Designing a nanobody against a Micromonospora anti-sigma factor

The target, an anti-sigma factor or one domain of it: MIGTAAVLRDGTPAEPTVLASAPLAAYGSTPPTARGDARVLGSGELHLHVTNLPAVPGYYEVWLINPQNMEMFSVGVLGDGSDVLLPLPPNVDLGQYSVVDVSAEEFDNNTAHSGDSLLRGSLTG

The starting nanobody: QVQLVETGGGLVQAGGSLRLSCAASGNISSIVIMGWFRQAPGKQRELVAAITSRGRTNYADSVKGRFTISRDNTKGSVYLQMNSLKPEDTAVYYCAALSYSDGSGAFMYWGRGTQVTVSS

Folding the sequences together gives this model.
Amino acid sequence: MIGTAAVLRDGTPAEPTVLASAPLAAYGSTPPTARGDARVLGSGELHLHVTNLPAVPGYYEVWLINPQNMEMFSVGVLGDGSDVLLPLPPNVDLGQYSVVDVSAEEFDNNTAHSGDSLLRGSLTG
Amino acid sequence: QVQLVETGGGLVQAGGSLRLSCAASGNISSIVIMGWFRQAPGKQRELVAAITSRGRTNYADSVKGRFTISRDNTKGSVYLQMNSLKPEDTAVYYCAALSYSDGSGAFMYWGRGTQVTVSS
């Protein structure tokens, strides 16, 4: 148990407060070198950093999942970079929607969650 | 909303070339990926080529080295240069765009398609 923590400024502009964070690990059959880190900022944004995601012909989508009932909603797409800031809905309950998921989605006529999760992790804060 | 209109299809001899164009209109700033799909009679629609707003491309293995996708972000246009055409490239070619917006999520838009016929 850590009784006292020193918080160092990490060089993020505008002194953002981190309200919750999740390390993201490879999920399912995703190569184990794939990983990421998600941080919920006081600005109301989710900062997502990813490395070694397998190339996909479609796109990557980011979700928040309620692990109690598997309700979920999309928070955005991950473009070509390794970092993205995704605005969160106002009043999102991160105690309920506590799982961050990055999926491989096909460039096709089906935009629902594919079931093909690449990275997943739980927010703590 | 996004509307997509394809042009440039037609009949061509094997070994020939065609250039397809797709013009997007409406909320083009929300488009994340554009690309081309094709559907031959009796087959499922398949991805041919895609290009992201930052220019990253992806191609089906069957067309690599022969087809080139390009994009003009300012006009919301995407192009498919098809070289060394084969009879098996005969299909209806559809332009497609993935759009994303806050609160609405991802949506896929489709053109009506343009016929490409490659005679042997």

Residues are numbered sequentially along each chain, not by an antibody scheme. The target site includes strand residues Tyr59 to Glu61, Ser74 to Val77 and Pro87, with loop residues such as Gly79, Asp80, Phe107 and Asn109. All structures and effects on binding here come from computation, not experiment. Each variant is compared with the working design, the best so far. At first this is the starting nanobody, which has no reliable modelled position on the target.

Would mutating the binder's Asp102 to Glu and Ala106 to Tyr, both in CDR3, weaken binding? Yes, the variant is predicted to bind less well. Neither it nor the start docks convincingly, so contacts cannot explain the difference.

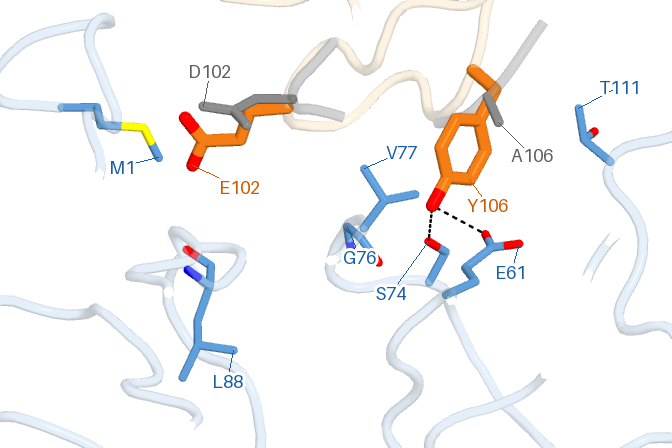
Ala106 to Tyr and Asp102 to Glu with target residues including Glu61, Ser74 and Val77; old side chains are gray, new ones orange and the target's blue. Dashes in these pictures mark polar contacts in a single prediction; the text follows the consensus of the predictions, so the two can differ.

Is binding impaired by Ala97 to Asp and Tyr100 to His in CDR3? Yes, the prediction is poorer. Again there is no dependable pose to interpret, and the start remains the working design.

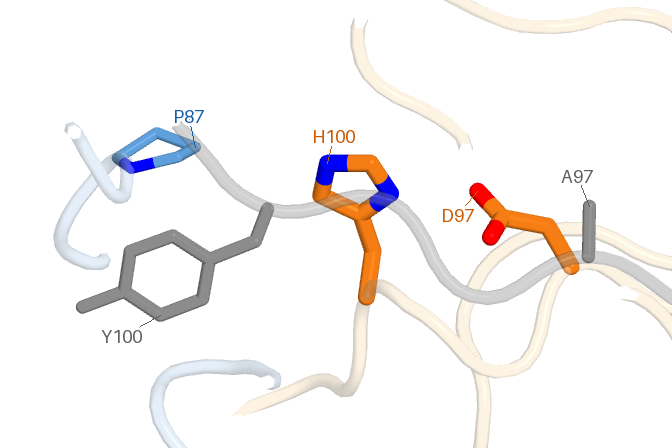
Tyr100 to His and Ala97 to Asp, with target Pro87.

Is a colleague right to expect weaker binding from Tyr100 to Pro, Asp102 to Tyr, Ala106 to Arg and Phe107 to Glu, all in the binder's CDR3? No, predicted binding is far stronger, and all four are carried forward. A defined pose appears, with Pro100 against target Val77 and Tyr102 against target Pro87. Arg106 forms a salt bridge with the target's Glu61, hydrogen-bonds to its Tyr59, and lies against both as well as Val77 and Thr111. The binder's Glu107 makes no lasting contact. Arginine's long, positively charged side chain plausibly suits this partly acidic, partly greasy patch, though no single mutation can take the credit.

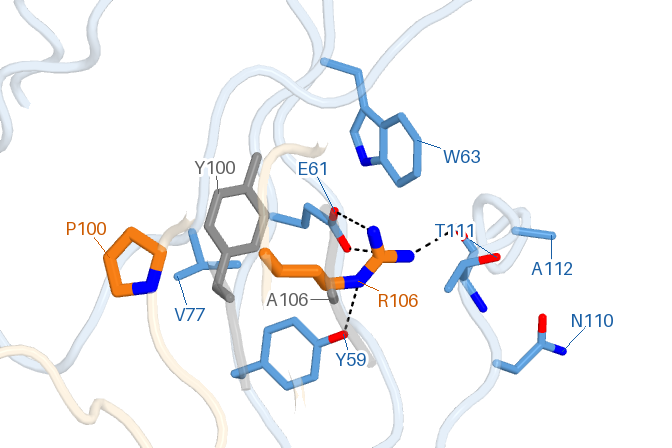
Ala106 to Arg and Tyr100 to Pro, with target residues including Tyr59, Glu61 and Val77.

Good or bad for binding: Gly55 to Ala in CDR2 with Ser101 to Val in CDR3? Bad, by prediction, so neither is kept. Neither position touches the target steadily before or after, yet binder Arg106 stops packing on target Tyr59. The cause may be indirect, perhaps a change in loop shape.

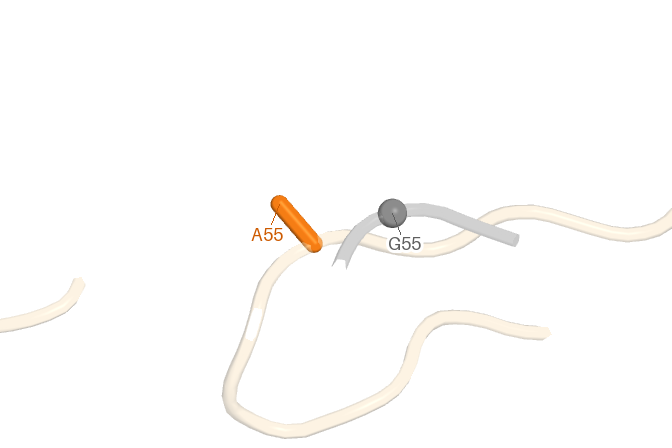
Gly55 to Ala, with no target residue close enough to draw.

What do Leu98 to Glu and Gly105 to Glu in CDR3 do to binding? They are predicted to impair it, and are dropped. Leu98 rests on the target's Tyr59, Val77 and Phe107. Glu98 hydrogen-bonds to Tyr59 but gives up that packing and brings its negative charge near target Glu61, a likely penalty. Gly105 only grazes target residues 74 to 77, whereas Glu105 reaches target Trp63 and Ala112 and pairs backbones with Ser74. The pose shifts, and the new contacts apparently fail to compensate.

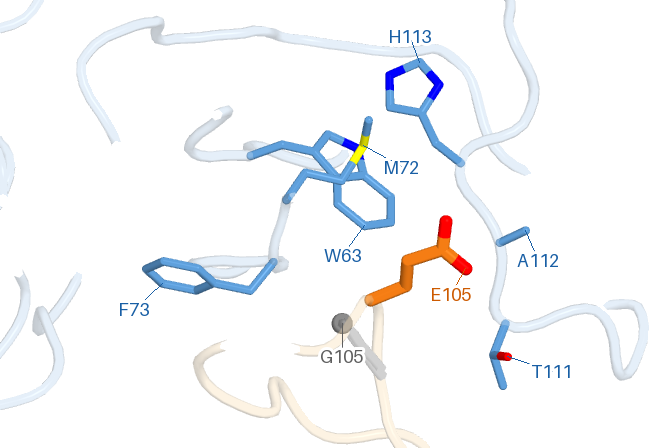
Gly105 to Glu, with target residues including Trp63 and Ala112.

Is affinity likely to rise or fall with Ile33 to Leu in CDR1, Ala50 to Ile and Arg54 to Val in CDR2, and Tyr102 to Leu in CDR3? It is expected to fall, so the working design stands. As the binder shifts, residue 33 trades the target's Gly58 and Phe107 for Tyr59, residue 54 trades Asp80 for Val77 and Gly79, and residue 102 trades Pro87 for Phe73 and Pro89. Residue 50 stays on target Phe107, but the binder's framework Phe37 leaves it. Loosening the grip on that ring may be part of the cost.

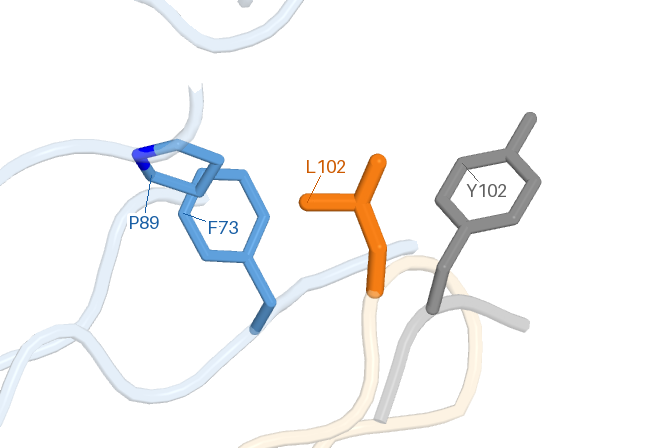
Tyr102 to Leu, with target Phe73 and Pro89.

Would a variant with Arg56 to Lys in CDR2, plus Leu98 to Ala, Gly103 to Glu and Gly105 to Leu in CDR3, bind less well? Yes, far less well in the model, and it is set aside. No credible pose remains. Of the four original residues, only Leu98 packs firmly on the target. Shrinking it probably removes useful hydrophobic surface, while replacing two glycines may restrict the loop.

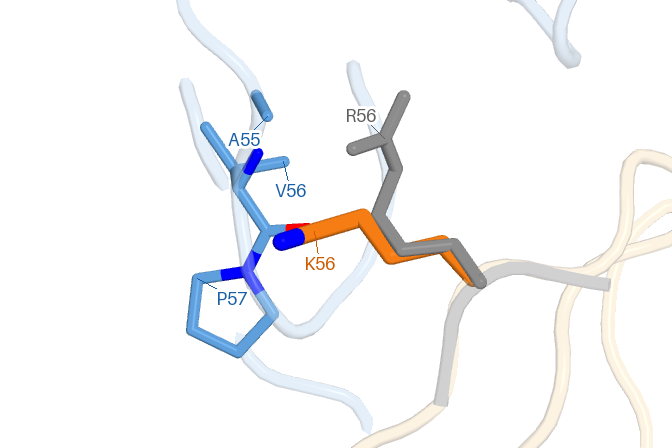
Arg56 to Lys, with target Ala55, Val56 and Pro57.

Is binding impaired by Ala50 to Pro, Arg54 to Leu and Arg56 to Leu in CDR2, with Pro100 to Leu in CDR3? Yes, severely according to the prediction, and none is retained. Before the change, residues 50, 54 and 100 meet the target's Phe107, Asp80 and Val77 respectively. Afterwards the binder cannot be placed reliably. Proline may distort the strand at 50, and two positive charges disappear near acidic Asp80, but these effects cannot be separated.

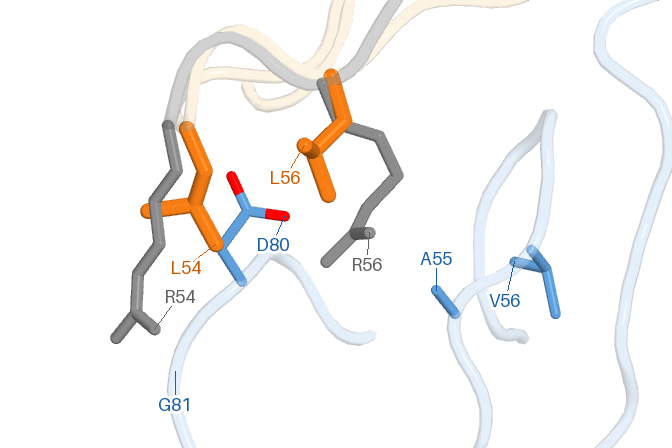
Arg56 to Leu and Arg54 to Leu, with target residues including Val56 and Asp80.

Would a colleague be right that Leu98 to Val and Tyr102 to Asp in CDR3 weaken binding? No, the variant is predicted to bind more strongly and becomes the working design. Val98 keeps leucine's contacts with the target's Tyr59, Val77 and Phe107, while Asp102 merely brushes Pro87, where tyrosine packed. Binder Ile33 gains target Tyr59 as Arg106 stops packing there, Ala96 reaches target Phe107, and Ser104 hydrogen-bonds to the backbone of target Val75. Smaller side chains may let the surfaces settle closer.

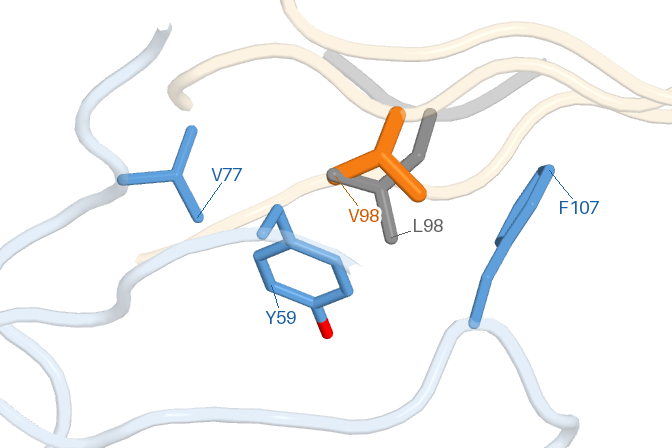
Leu98 to Val, with target Tyr59, Val77 and Phe107.

Good or bad for binding: Ser101 to Val and Asp102 to Tyr in CDR3? Very bad, as computed, so both are discarded. Val101 loses serine's light touch on target Pro87, while Tyr102 packs there again. Binder Arg106 regains its salt bridge to target Glu61, but Arg56 loses one to target Asp80, and Ser104 loses its bond to target Val75. Both variants containing Val101 fare worse, although neither isolates it.

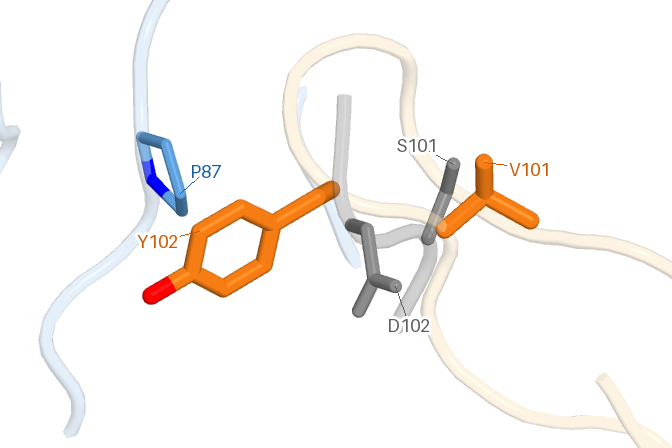
Asp102 to Tyr and Ser101 to Val, with target Pro87.

How do Ala50 to Met, Ser53 to Thr and Arg54 to Ser in CDR2, with Ser99 to Ala in CDR3, affect binding? They impair it in the model and are not kept. Met50 adds target Pro57 to its contact with Phe107, Ser54 adds a hydrogen bond to target Asp80, and residues 53 and 99 remain marginal. However, binder Val32, Asn58 and Val98 lose packing on the target's Leu78, Pro57 and Val77 respectively. Local gains seem to come at the expense of the wider fit.

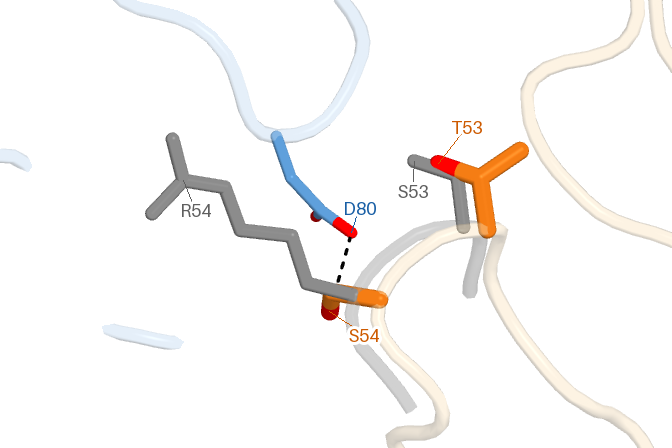
Arg54 to Ser and Ser53 to Thr, with target Asp80.

Is affinity likely to be gained or lost with Arg56 to Gly in CDR2 and Pro100 to Ser in CDR3? A gain is predicted, and both join the working design. Gly56 gives up arginine's contacts with the target's Ala55 and Val56 and its salt bridge to Asp80. Ser100 replaces proline's packing on target Val77 with a hydrogen bond to that residue's backbone. Binder Ser104 now rests on target Leu88, and the backbone of Arg106 bonds to target Ser74. A small polar residue at 100 may help seat CDR3 along this strand, though Gly56 could also contribute.

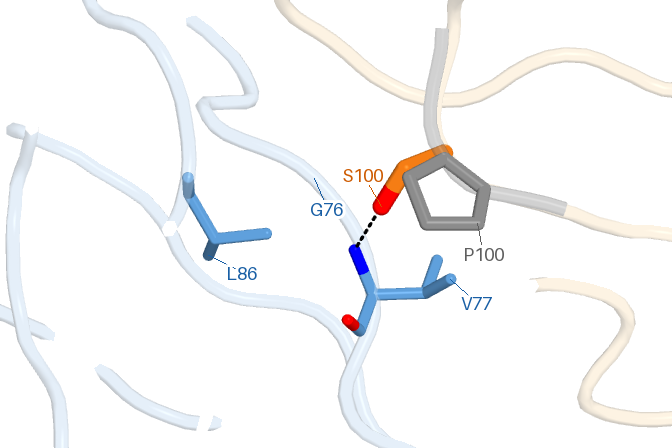
Pro100 to Ser, with target Gly76, Val77 and Leu86.

Would Gly35 to Phe in CDR1, Arg54 to Lys and Asn58 to Tyr in CDR2, and Ser100 to Val in CDR3 make a weaker binder? Yes, a much weaker one by prediction, so the working design is unchanged. The variant has no trustworthy pose. Gly35 and Asn58 lie just within reach of the target's Phe107 and Pro57, where added rings may not fit. Valine lacks Ser100's hydroxyl, and lysine may not reproduce Arg54's bond to the backbone of target Gly79.

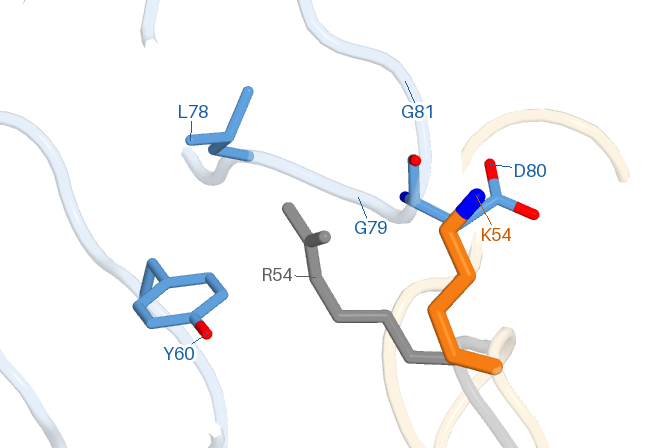
Arg54 to Lys, with target residues including Gly79 and Asp80.

Is binding impaired by Val32 to Ser in CDR1 and Gly103 to Ala in CDR3? Yes, predicted binding drops sharply, and both are rejected. The defined pose is lost. Val32 packs against the target's Tyr59, Val77 and Gly79, a surface that small, polar serine probably covers poorly. Gly103 only skims target Pro87 but may allow a turn that alanine resists.

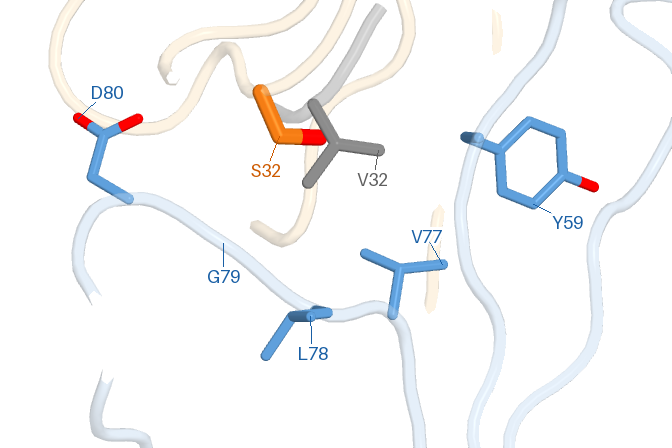
Val32 to Ser, with target residues including Tyr59, Val77 and Gly79.

Is a colleague justified in expecting poorer binding from Ala50 to Met and Ser53 to His in CDR2? Yes, the prediction is far poorer, and neither is adopted. Ala50 sits against target Phe107 and Ser53 grazes target Gly79 and Asp80, but the bulkier variant finds no convincing pose. Crowding is plausible, and every replacement of Ala50 accompanies a decline, though always alongside other mutations.

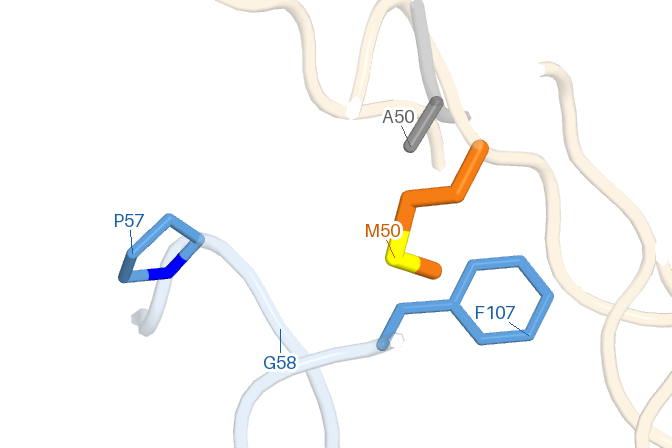
Ala50 to Met, with target Pro57, Gly58 and Phe107.

The best design overall is the variant that introduces Gly56 and Ser100, and it also carries Val98, Arg106 and Glu107. Its interface is modelled with confidence, and it is predicted to bind far better than the start.

Its sequence: QVQLVETGGGLVQAGGSLRLSCAASGNISSIVIMGWFRQAPGKQRELVAAITSRGGTNYADSVKGRFTISRDNTKGSVYLQMNSLKPEDTAVYYCAAVSSSDGSGREMYWGRGTQVTVSS

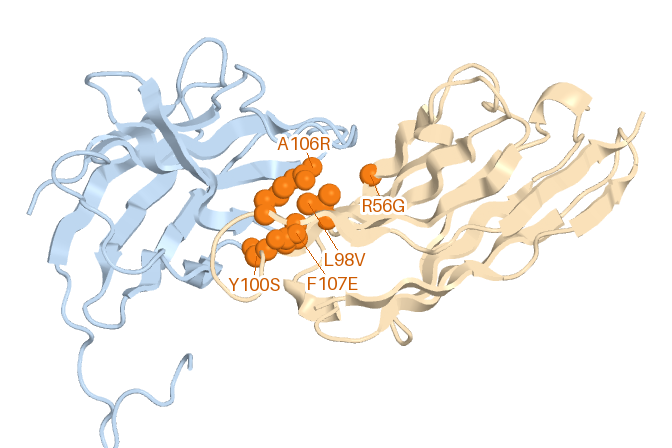
The whole final complex, with the target pale blue, the binder pale orange and side chains that differ from the start as orange spheres.

The predictions favor a hydrophobic cradle for the target's Phe107, built from binder Ile33, Phe37, Leu47, Ala50, Ala96, Val98 and Met108. Binder Val32, Ile33 and Val98 also cover target Tyr59, and Met108 and Trp110 rest on target Asn109. These positions appear to need nonpolar side chains, compact at 50 and 98.

Around that core, the predictions favor hydrogen bonds to the target's backbone: binder Ser100 to Val77, Gly105 to Val75, Ser104 to Pro87 and Arg54 to Gly79. A long, basic side chain seems to suit binder position 106, where arginine bonds to target Tyr59 and lies against Glu61 and Val77.

With the caution that mutations were always tested in groups, the predictions argue against bulk at binder positions 35, 50 and 53, acid at 98, a small polar residue at 32, valine at 101, and replacing Arg54, Gly103 or Gly105. An added contact or salt bridge seems worth little if the surrounding fit suffers.